# A minibinder on the helix and strand edge of TsaE

The starting design is a 93-residue minibinder that lays its second helix and third strand against TsaE, a tRNA threonylcarbamoyladenosine biosynthesis protein from an unclassified member of the candidate division Zixibacteria.

Target sequence: MKQLLATESFSSEETEAIASELAAVLKAGDVIALYGPLGSGKTTFVRGLAAGLGCVKGVRSPTFSLINEYPGPIPLYHIDFYRLEGEAEIEDLGWTEYLDSGGVTAIEWPEKVKKMLPSKRFEVYLSFYDENTRMVEIVALDNAGN

Starting binder: HSNLPFTEEDRELLRKFLERVEEVSAGKDVRVGVEAVKNPDDPDEIIVNILVWKEKDGGIVERRNTQYAKPNSQDLEDLVLAVRILIALVLLQ

Structure prediction before any mutation:
Amino acid sequence: MKQLLATESFSSEETEAIASELAAVLKAGDVIALYGPLGSGKTTFVRGLAAGLGCVKGVRSPTFSLINEYPGPIPLYHIDFYRLEGEAEIEDLGWTEYLDSGGVTAIEWPEKVKKMLPSKRFEVYLSFYDENTRMVEIVALDNAGN
Amino acid sequence: HSNLPFTEEDRELLRKFLERVEEVSAGKDVRVGVEAVKNPDDPDEIIVNILVWKEKDGGIVERRNTQYAKPNSQDLEDLVLAVRILIALVLLQ
């Protein structure tokens, strides 16, 4: 695994800017797993990704209510597993179809689907540094098995 | 101070990186500083320190920095991404 960046963010605008610059190097099929407590900026990061990919306003998937789809040159799929319990419930949703859909997939609360995450992915860690500051860490994982 | 014992691979990476820094910072109201040294704890690694700042009225008004260890030729685009992010953060203010 390879750290791409660790830096402070002092506002939602800065968190969006970091995400927007990461988006410039993303390709169809890339997965971004977003880690951090509630209020740490995960959804803000997703908005930055959408902006950086040139996506338009996201809409809820007509098939999967947990998924917001952001149409664009490379579409962005935003999945938030916060409210789901247990892997069996999550597996029944068929969300992994989005991994092959030709877009970028951003996943909040990826801990709930750990066994289903692709080995090659980006991980973004958002944490509180202090009351007004977040730490943002971006890590790239390769296919360790090849 | 003496020259760092960089390998030829290290020098080529740093040369390409500095060219890319000039490209991505061109025309923007920022300054970029890069410092590289061999890692004293691992001679197969270099440590790259990146500083980006903005000047106004003769003083520094915004600055951001980051540090990398173990960069290689495949890490060039990652180093450039870091510079782009730091520039964006400095210009946002």

The binder's helix runs along a target helix bearing Glu13, Glu14, Ile18 and Glu21, and reaches Lys2, Leu4 and Leu5 on a neighbouring target strand. Every structure and outcome here is a computer prediction, and none is a laboratory measurement. In each round, a script makes one or more swaps in the current lead, the best binder so far.

## The binder helix and the target's glutamates

Round 1 swaps Asp78 to Asn, Ile85 to Met and Leu89 to Phe. Asp78 forms a salt bridge with the target's Lys2 and rests on its Leu4, Ile85 sits against target Leu5, Ile18 and Glu21, and Leu89 against target Glu14 and Ile18. Owing to these swaps, the complex is predicted to weaken greatly. No reliable pose emerges, so lost charge and added bulk both remain possible causes.

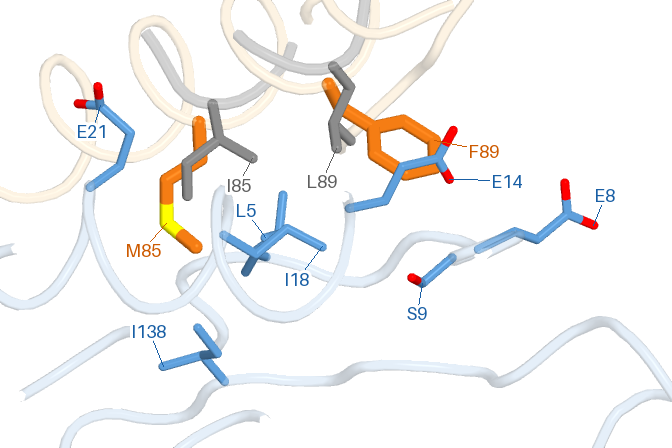
Leu89 to Phe and Ile85 to Met near target Leu5, Glu14, Ile18 and Glu21, with old side chains gray, new ones orange and target residues blue. The close-ups each come from a single predicted structure, whose polar contacts are dashed; some don't hold up in repeat predictions, and the text doesn't count them.

Round 2 swaps Ala88, which lies against the target's Glu21, to Ile. One would expect this variant to bind more weakly than the current lead. Ile88 meets the same glutamate and finds no new partner, so its branched bulk may simply crowd a close approach between the helices.

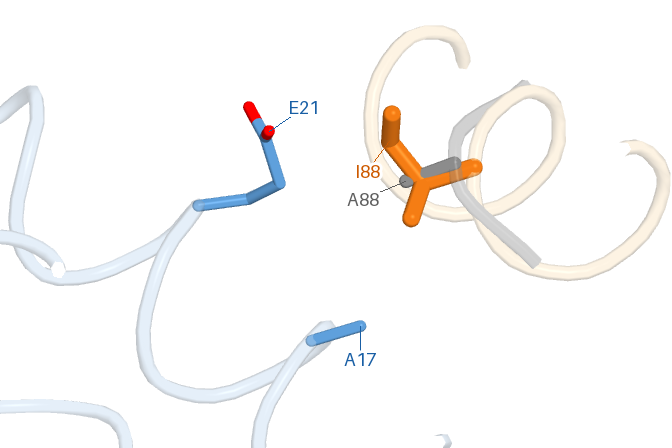
Ala88 to Ile beside target Ala17 and Glu21.

Round 3 swaps Leu92, which nestles against the target's Glu13 and Glu14, to Asn. Introduced into this binder, the swap is predicted to impair binding severely. Asn92 only grazes those residues and target Ala17. Glutamate has a nonpolar stem beneath its charged tip, and a short amide probably covers that stem poorly.

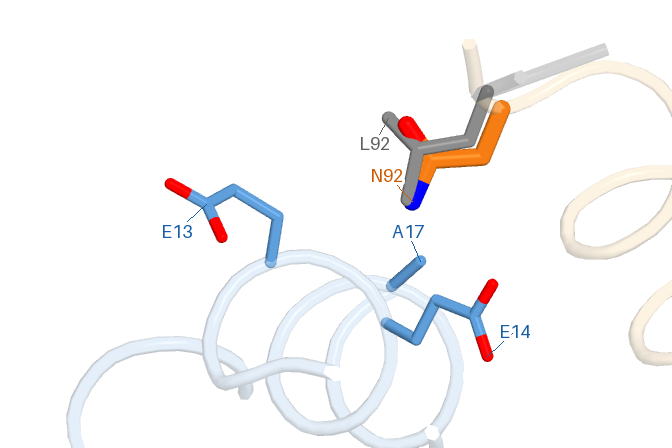
Leu92 to Asn beside target Glu13, Glu14 and Ala17.

Round 4 swaps Arg84, the salt-bridge partner of the target's Glu21, to Tyr. With this swap, the modelled complex weakens. Tyr84 hardly reaches the glutamate, and a neutral ring apparently cannot replace the charge pair.

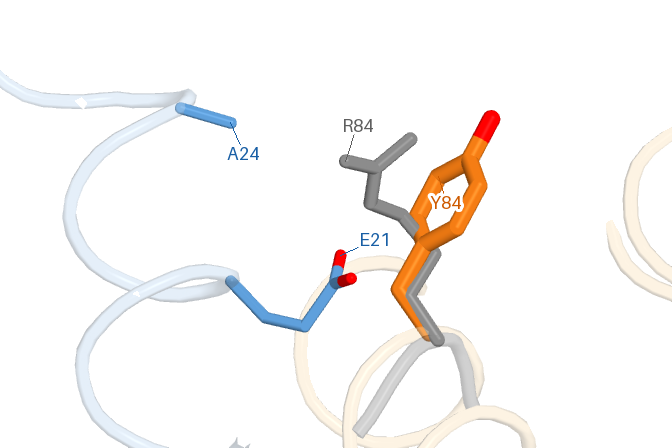
Arg84 to Tyr near target Glu21 and Ala24.

Round 5 swaps Leu92, still resting on the target's Glu13 and Glu14, to Ile. One would expect the variant to bind about as tightly as the current lead, which stays in place. Ile92 keeps both contacts. Taken with the Asn result, this suggests that a sizeable nonpolar group matters more here than its exact branching.

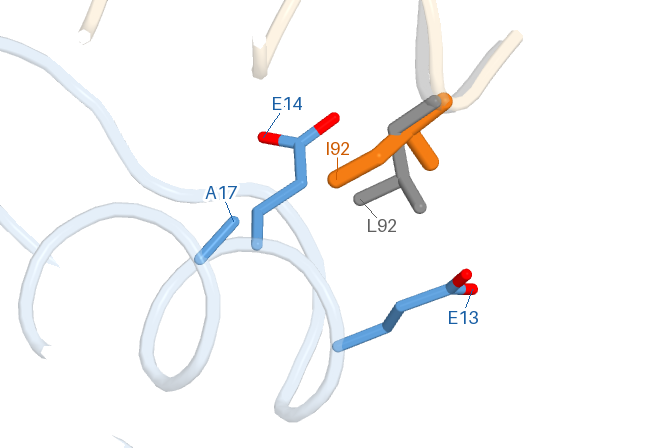
Leu92 to Ile beside target Glu13, Glu14 and Ala17.

Round 6 swaps Asp78 to Glu, Arg84 to Pro and Leu89 to Ala. The old residues touch the target at Lys2 and Leu4, at Glu21, and at Glu14 and Ile18, respectively. Introduced together, the swaps sharply impair predicted binding. Glu78 keeps the Lys2 bridge, Pro84 touches Glu21 without a charge to offer, and Ala89 no longer reaches Ile18. The binder shifts, with its Arg63 replacing its Arg64 at target Glu14. Proline may also distort the helix, though no swap is tested alone.

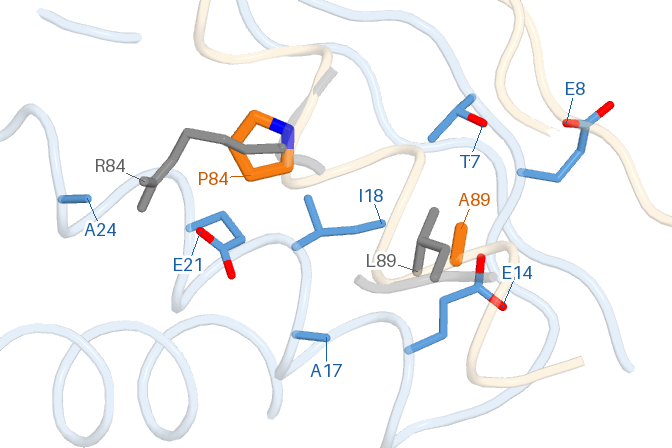
Leu89 to Ala and Arg84 to Pro near target Glu14, Ile18 and Glu21.

Round 7 swaps Gln74 to His, Ala88 to Leu and Gln93 to Leu. Gln74 brushes the target's Lys2, Ala88 meets its Glu21, and Gln93 hydrogen-bonds to its Glu14. Owing to this combination, the complex is computed to weaken markedly. The binder finds no dependable placement. Crowding at position 88 would fit round 2, but Leu93 also lacks a hydrogen-bonding side chain.

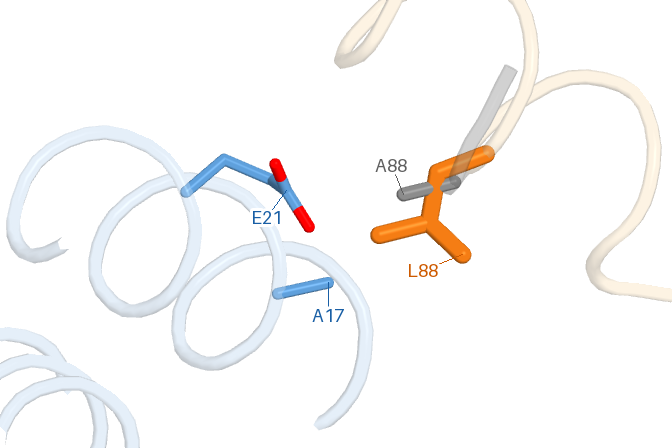
Ala88 to Leu beside target Ala17 and Glu21.

Round 8 swaps Ala88 to Leu, Leu89 to Ile and Leu92 to Pro, at positions that together cover the target's Glu13, Glu14, Ile18 and Glu21. One would expect far weaker binding than with the current lead. The pose is too uncertain to show contacts. Proline lacks the backbone amide hydrogen a helix needs, making it one suspect alongside the larger residue at 88.

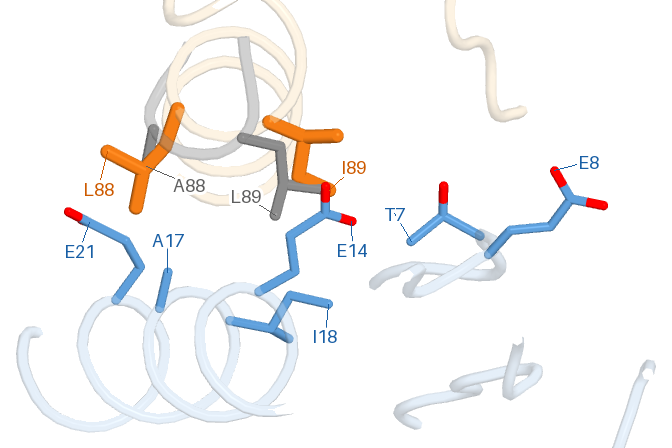
Leu89 to Ile and Ala88 to Leu near target Glu14, Ala17, Ile18 and Glu21.

## The hydrophobic patch and the strand edge

Round 9 swaps Ile85, seated on the target's Leu5, Ile18 and Glu21, to Phe. In this binder, the swap is predicted to impair binding. The ring keeps those partners and adds target Leu4, Leu22 and Ile138, but the binder's Leu81 loses its hold on target Glu21 and Leu22. The larger group seems to gain its contacts at a neighbour's expense.

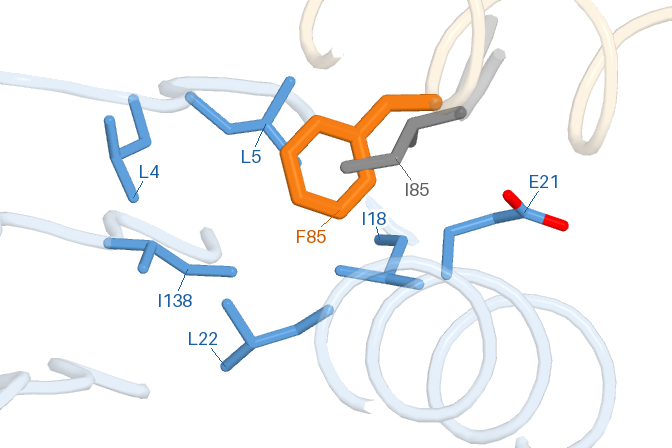
Ile85 to Phe among target Leu4, Leu5, Ile18, Glu21, Leu22 and Ile138.

Round 10 swaps Asp78 to Glu, Leu89 to Arg and Gln93 to Glu. Asp78 engages the target's Lys2 and Leu4, Leu89 covers its Glu14 and Ile18, and Gln93 bonds to that same Glu14. As a result, the modelled complex weakens greatly. No trustworthy arrangement is found. Arg89 could put a charge against the nonpolar Ile18, and Glu93 could repel Glu14.

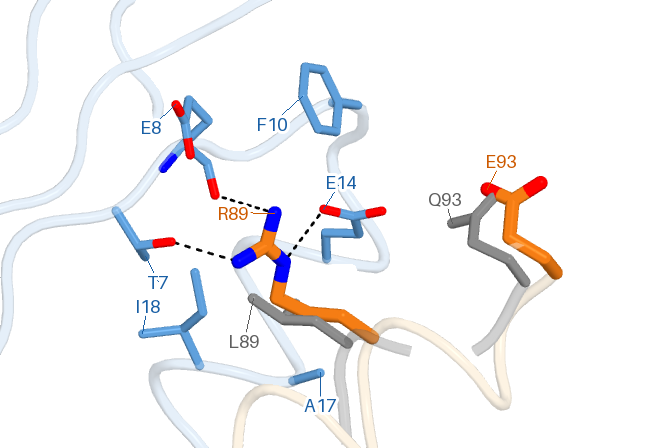
Leu89 to Arg and Gln93 to Glu near target Phe10, Glu14 and Ile18.

Round 11 swaps Thr66 to Asn, Ile85 to Val and Gln93 to His. Thr66, on the binder's third strand, skims the target's Leu5 and Ala6, Ile85 rests on its Leu5, Ile18 and Glu21, and Gln93 bonds to its Glu14. One would expect this variant to bind more tightly, and it becomes the current lead with all three swaps.

Asn66 now hydrogen-bonds to the backbone of target Ala6, as does the binder's Tyr68, which also settles on target Leu5. Val85 keeps its predecessor's partners, and the binder's Leu81 gains target Leu4. His93 has no lasting contact, and the binder's Asp75 and Asp78 lose their bridges to target Lys2. A closer fit along the target strand plausibly outweighs these losses, but the credit belongs to the combination.

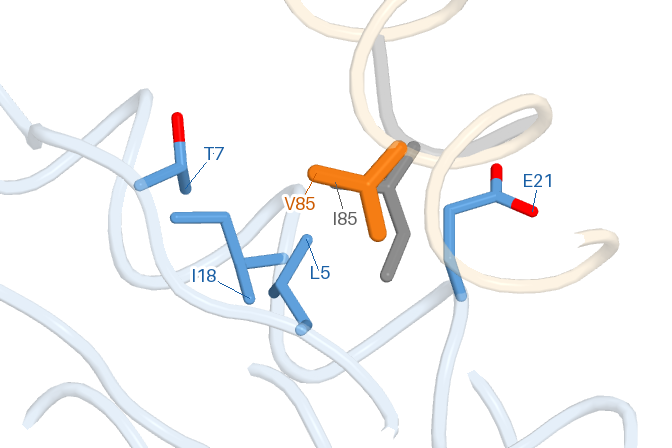
Ile85 to Val near target Leu5, Thr7, Ile18 and Glu21.

Round 12 swaps His1 to Met, Asn66 back to Thr and Arg84 to Lys. His1 has no regular target partner, Asn66 bonds to the backbone of target Ala6, and Arg84 pairs with target Glu21. Introduced together, these swaps impair predicted binding. Met1 stays uninvolved, while Thr66 and Lys84 make only glancing contact. The binder's Tyr68 trades target Leu5 and Ala6 for Leu4, and its Asp75 regains target Lys2. Either the looser strand contact or the lost Glu21 bridge could explain the decline.

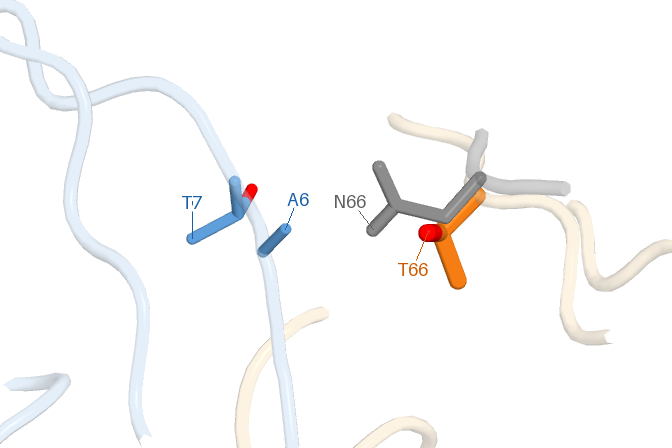
Asn66 to Thr beside target Ala6 and Thr7.

Round 13 swaps Leu81 to Gly, Arg84 to Lys and Leu89 to Thr. Leu81 lies on the target's Leu4, Glu21 and Leu22, Arg84 bridges to its Glu21, and Leu89 covers its Glu14 and Ile18. Owing to these swaps, the complex is expected to weaken severely. The prediction settles on no clear pose. Shrinking both leucines probably removes much of the nonpolar face, and glycine can also loosen a helix.

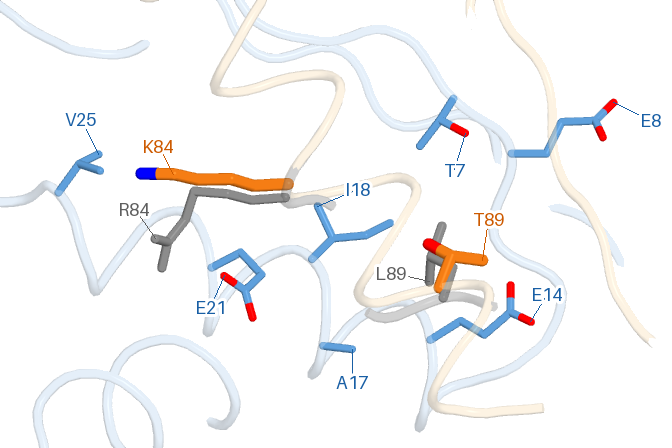
Leu89 to Thr and Arg84 to Lys near target Glu14, Ile18 and Glu21, with the variant laid onto the earlier design's pose.

## The binder's strands and the helix beside them

Round 14 swaps Arg64 to Phe, Leu86 to Gln and Leu92 to Ala. Arg64 leans on the target's Phe10 and pairs with its Glu14, Leu86 grazes its Thr7, and Leu92 covers its Glu13 and Glu14. One would expect much weaker binding than with the current lead. Phe64 finds no stable partner, and Gln86 and Ala92 touch the target only lightly. The binder moves: its Arg63 takes up target Glu14, while its Asn66 and Tyr68 release target Ala6. Losing both charge and cover around Glu14 may dislodge it.

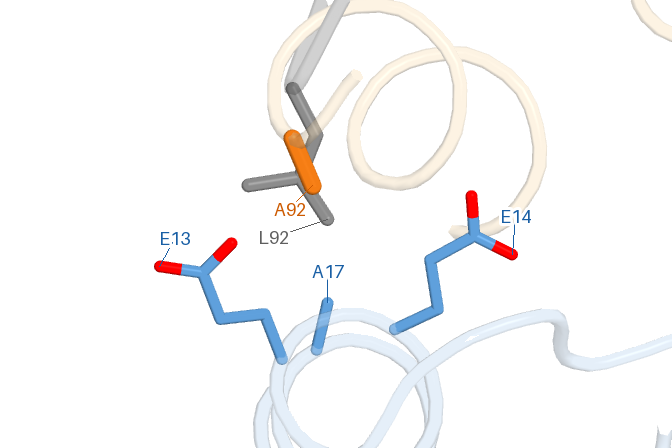
Leu92 to Ala beside target Glu13, Glu14 and Ala17.

Round 15 swaps Tyr68 to Lys, Arg84 to Lys and Leu89 to Ala. Tyr68 holds the target's Leu5 and the backbone of its Ala6, Arg84 its Glu21, and Leu89 its Glu14 and Ile18. In this binder, the trio is predicted to impair binding heavily. Lys68 merely brushes target Lys2, Lys84 fails to bridge to Glu21, and Ala89 misses Ile18. The pose slides, again with binder Arg63 displacing Arg64, probably because several anchors go at once.

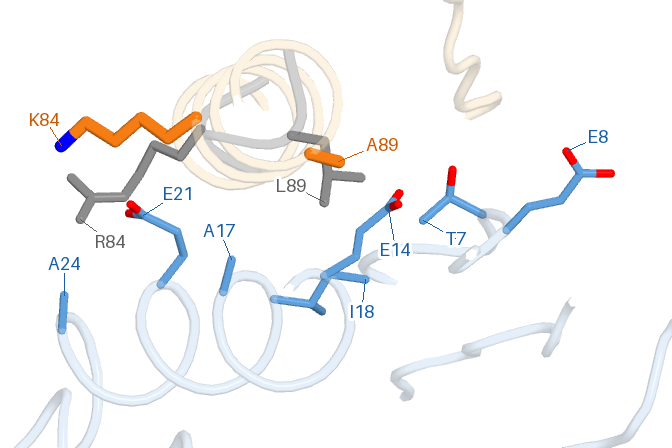
Leu89 to Ala and Arg84 to Lys near target Glu14, Ile18 and Glu21.

Round 16 swaps Leu51 to Thr on the binder's second strand, where the leucine makes no sustained contact with the target. Owing to this swap, the complex is predicted to strengthen, and the variant becomes the current lead. Thr51 also stays clear of the target, so its contacts do not explain the gain. Threonine suits strands and might act through the binder's own fold.

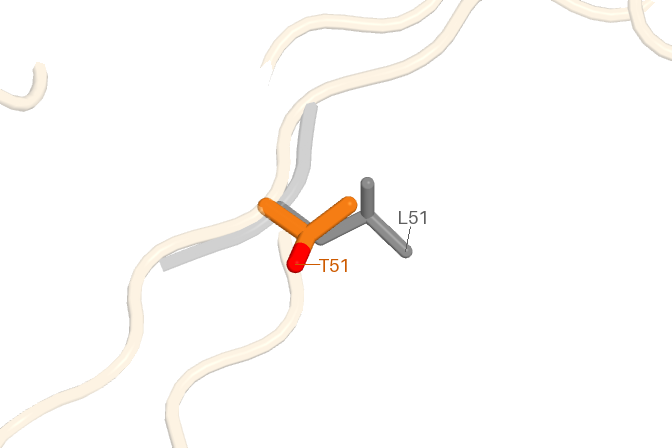
Leu51 to Thr, with no target residue close enough to be drawn.

Round 17 swaps Arg64 to Trp, Tyr68 to Val and Leu89 to Asn. Arg64 engages the target's Phe10 and Glu14, Tyr68 its Gln3, Leu5 and Ala6, and Leu89 its Glu14 and Ile18. One would expect this variant to bind far more weakly than the current lead. No credible pose remains, perhaps because a salt bridge, a hydrogen bond and nonpolar cover are removed together.

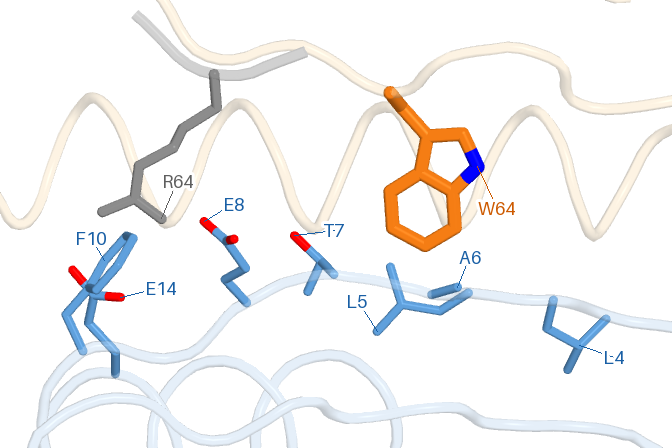
Arg64 to Trp near target Thr7, Phe10 and Glu14, with the variant laid onto the earlier design's pose.

## What this TsaE surface asks of a binder

The best design is that of round 16, carrying Leu51 to Thr, Thr66 to Asn, Ile85 to Val and Gln93 to His. Its interface is modelled with confidence, and its predicted binding is far better than that of the starting design.

Final binder: HSNLPFTEEDRELLRKFLERVEEVSAGKDVRVGVEAVKNPDDPDEIIVNITVWKEKDGGIVERRNNQYAKPNSQDLEDLVLAVRVLIALVLLH

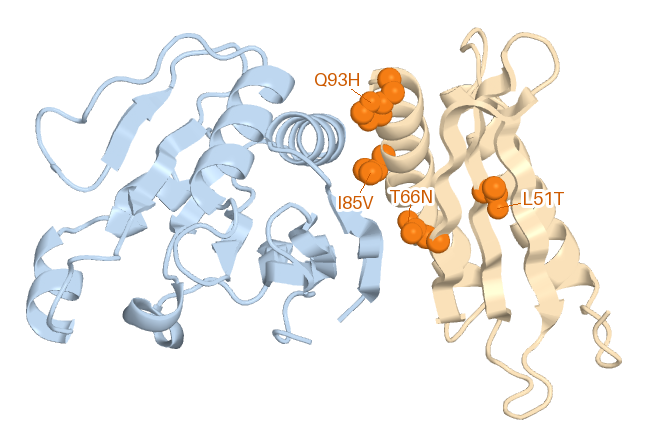
The final complex, with the target pale blue, the binder pale orange and side chains that differ from the start as orange spheres.

The predictions favor a helix with moderately sized aliphatic side chains. Binder Leu81, Val85 and Leu89 cover the target's Leu4, Leu5, Ile18 and Leu22, although positions 81 and 89 are never changed alone. Position 88 does best as a small Ala, and position 92 takes Leu or Ile against the target's Glu13 and Glu14.

Around this core, the favored design pairs Arg84 with target Glu21 and Arg64 with target Glu14. Its Asn66 and Tyr68 hydrogen-bond to the backbone of target Ala6, and its Lys70 to that of target Gln3. Binder Asp75 bridges to target Lys2 and His93 bonds to target Glu14, but both seem secondary, since round 11 improves without them. Thr is preferred at binder position 51, away from the target.

The predictions argue against Phe at 85, Ile at 88, Asn at 92 and Tyr at 84, each tested singly. Combined swaps suggest, less firmly, avoiding proline or glycine in the helix, Lys in place of Arg84, and the loss of Arg64, Tyr68 or Leu89.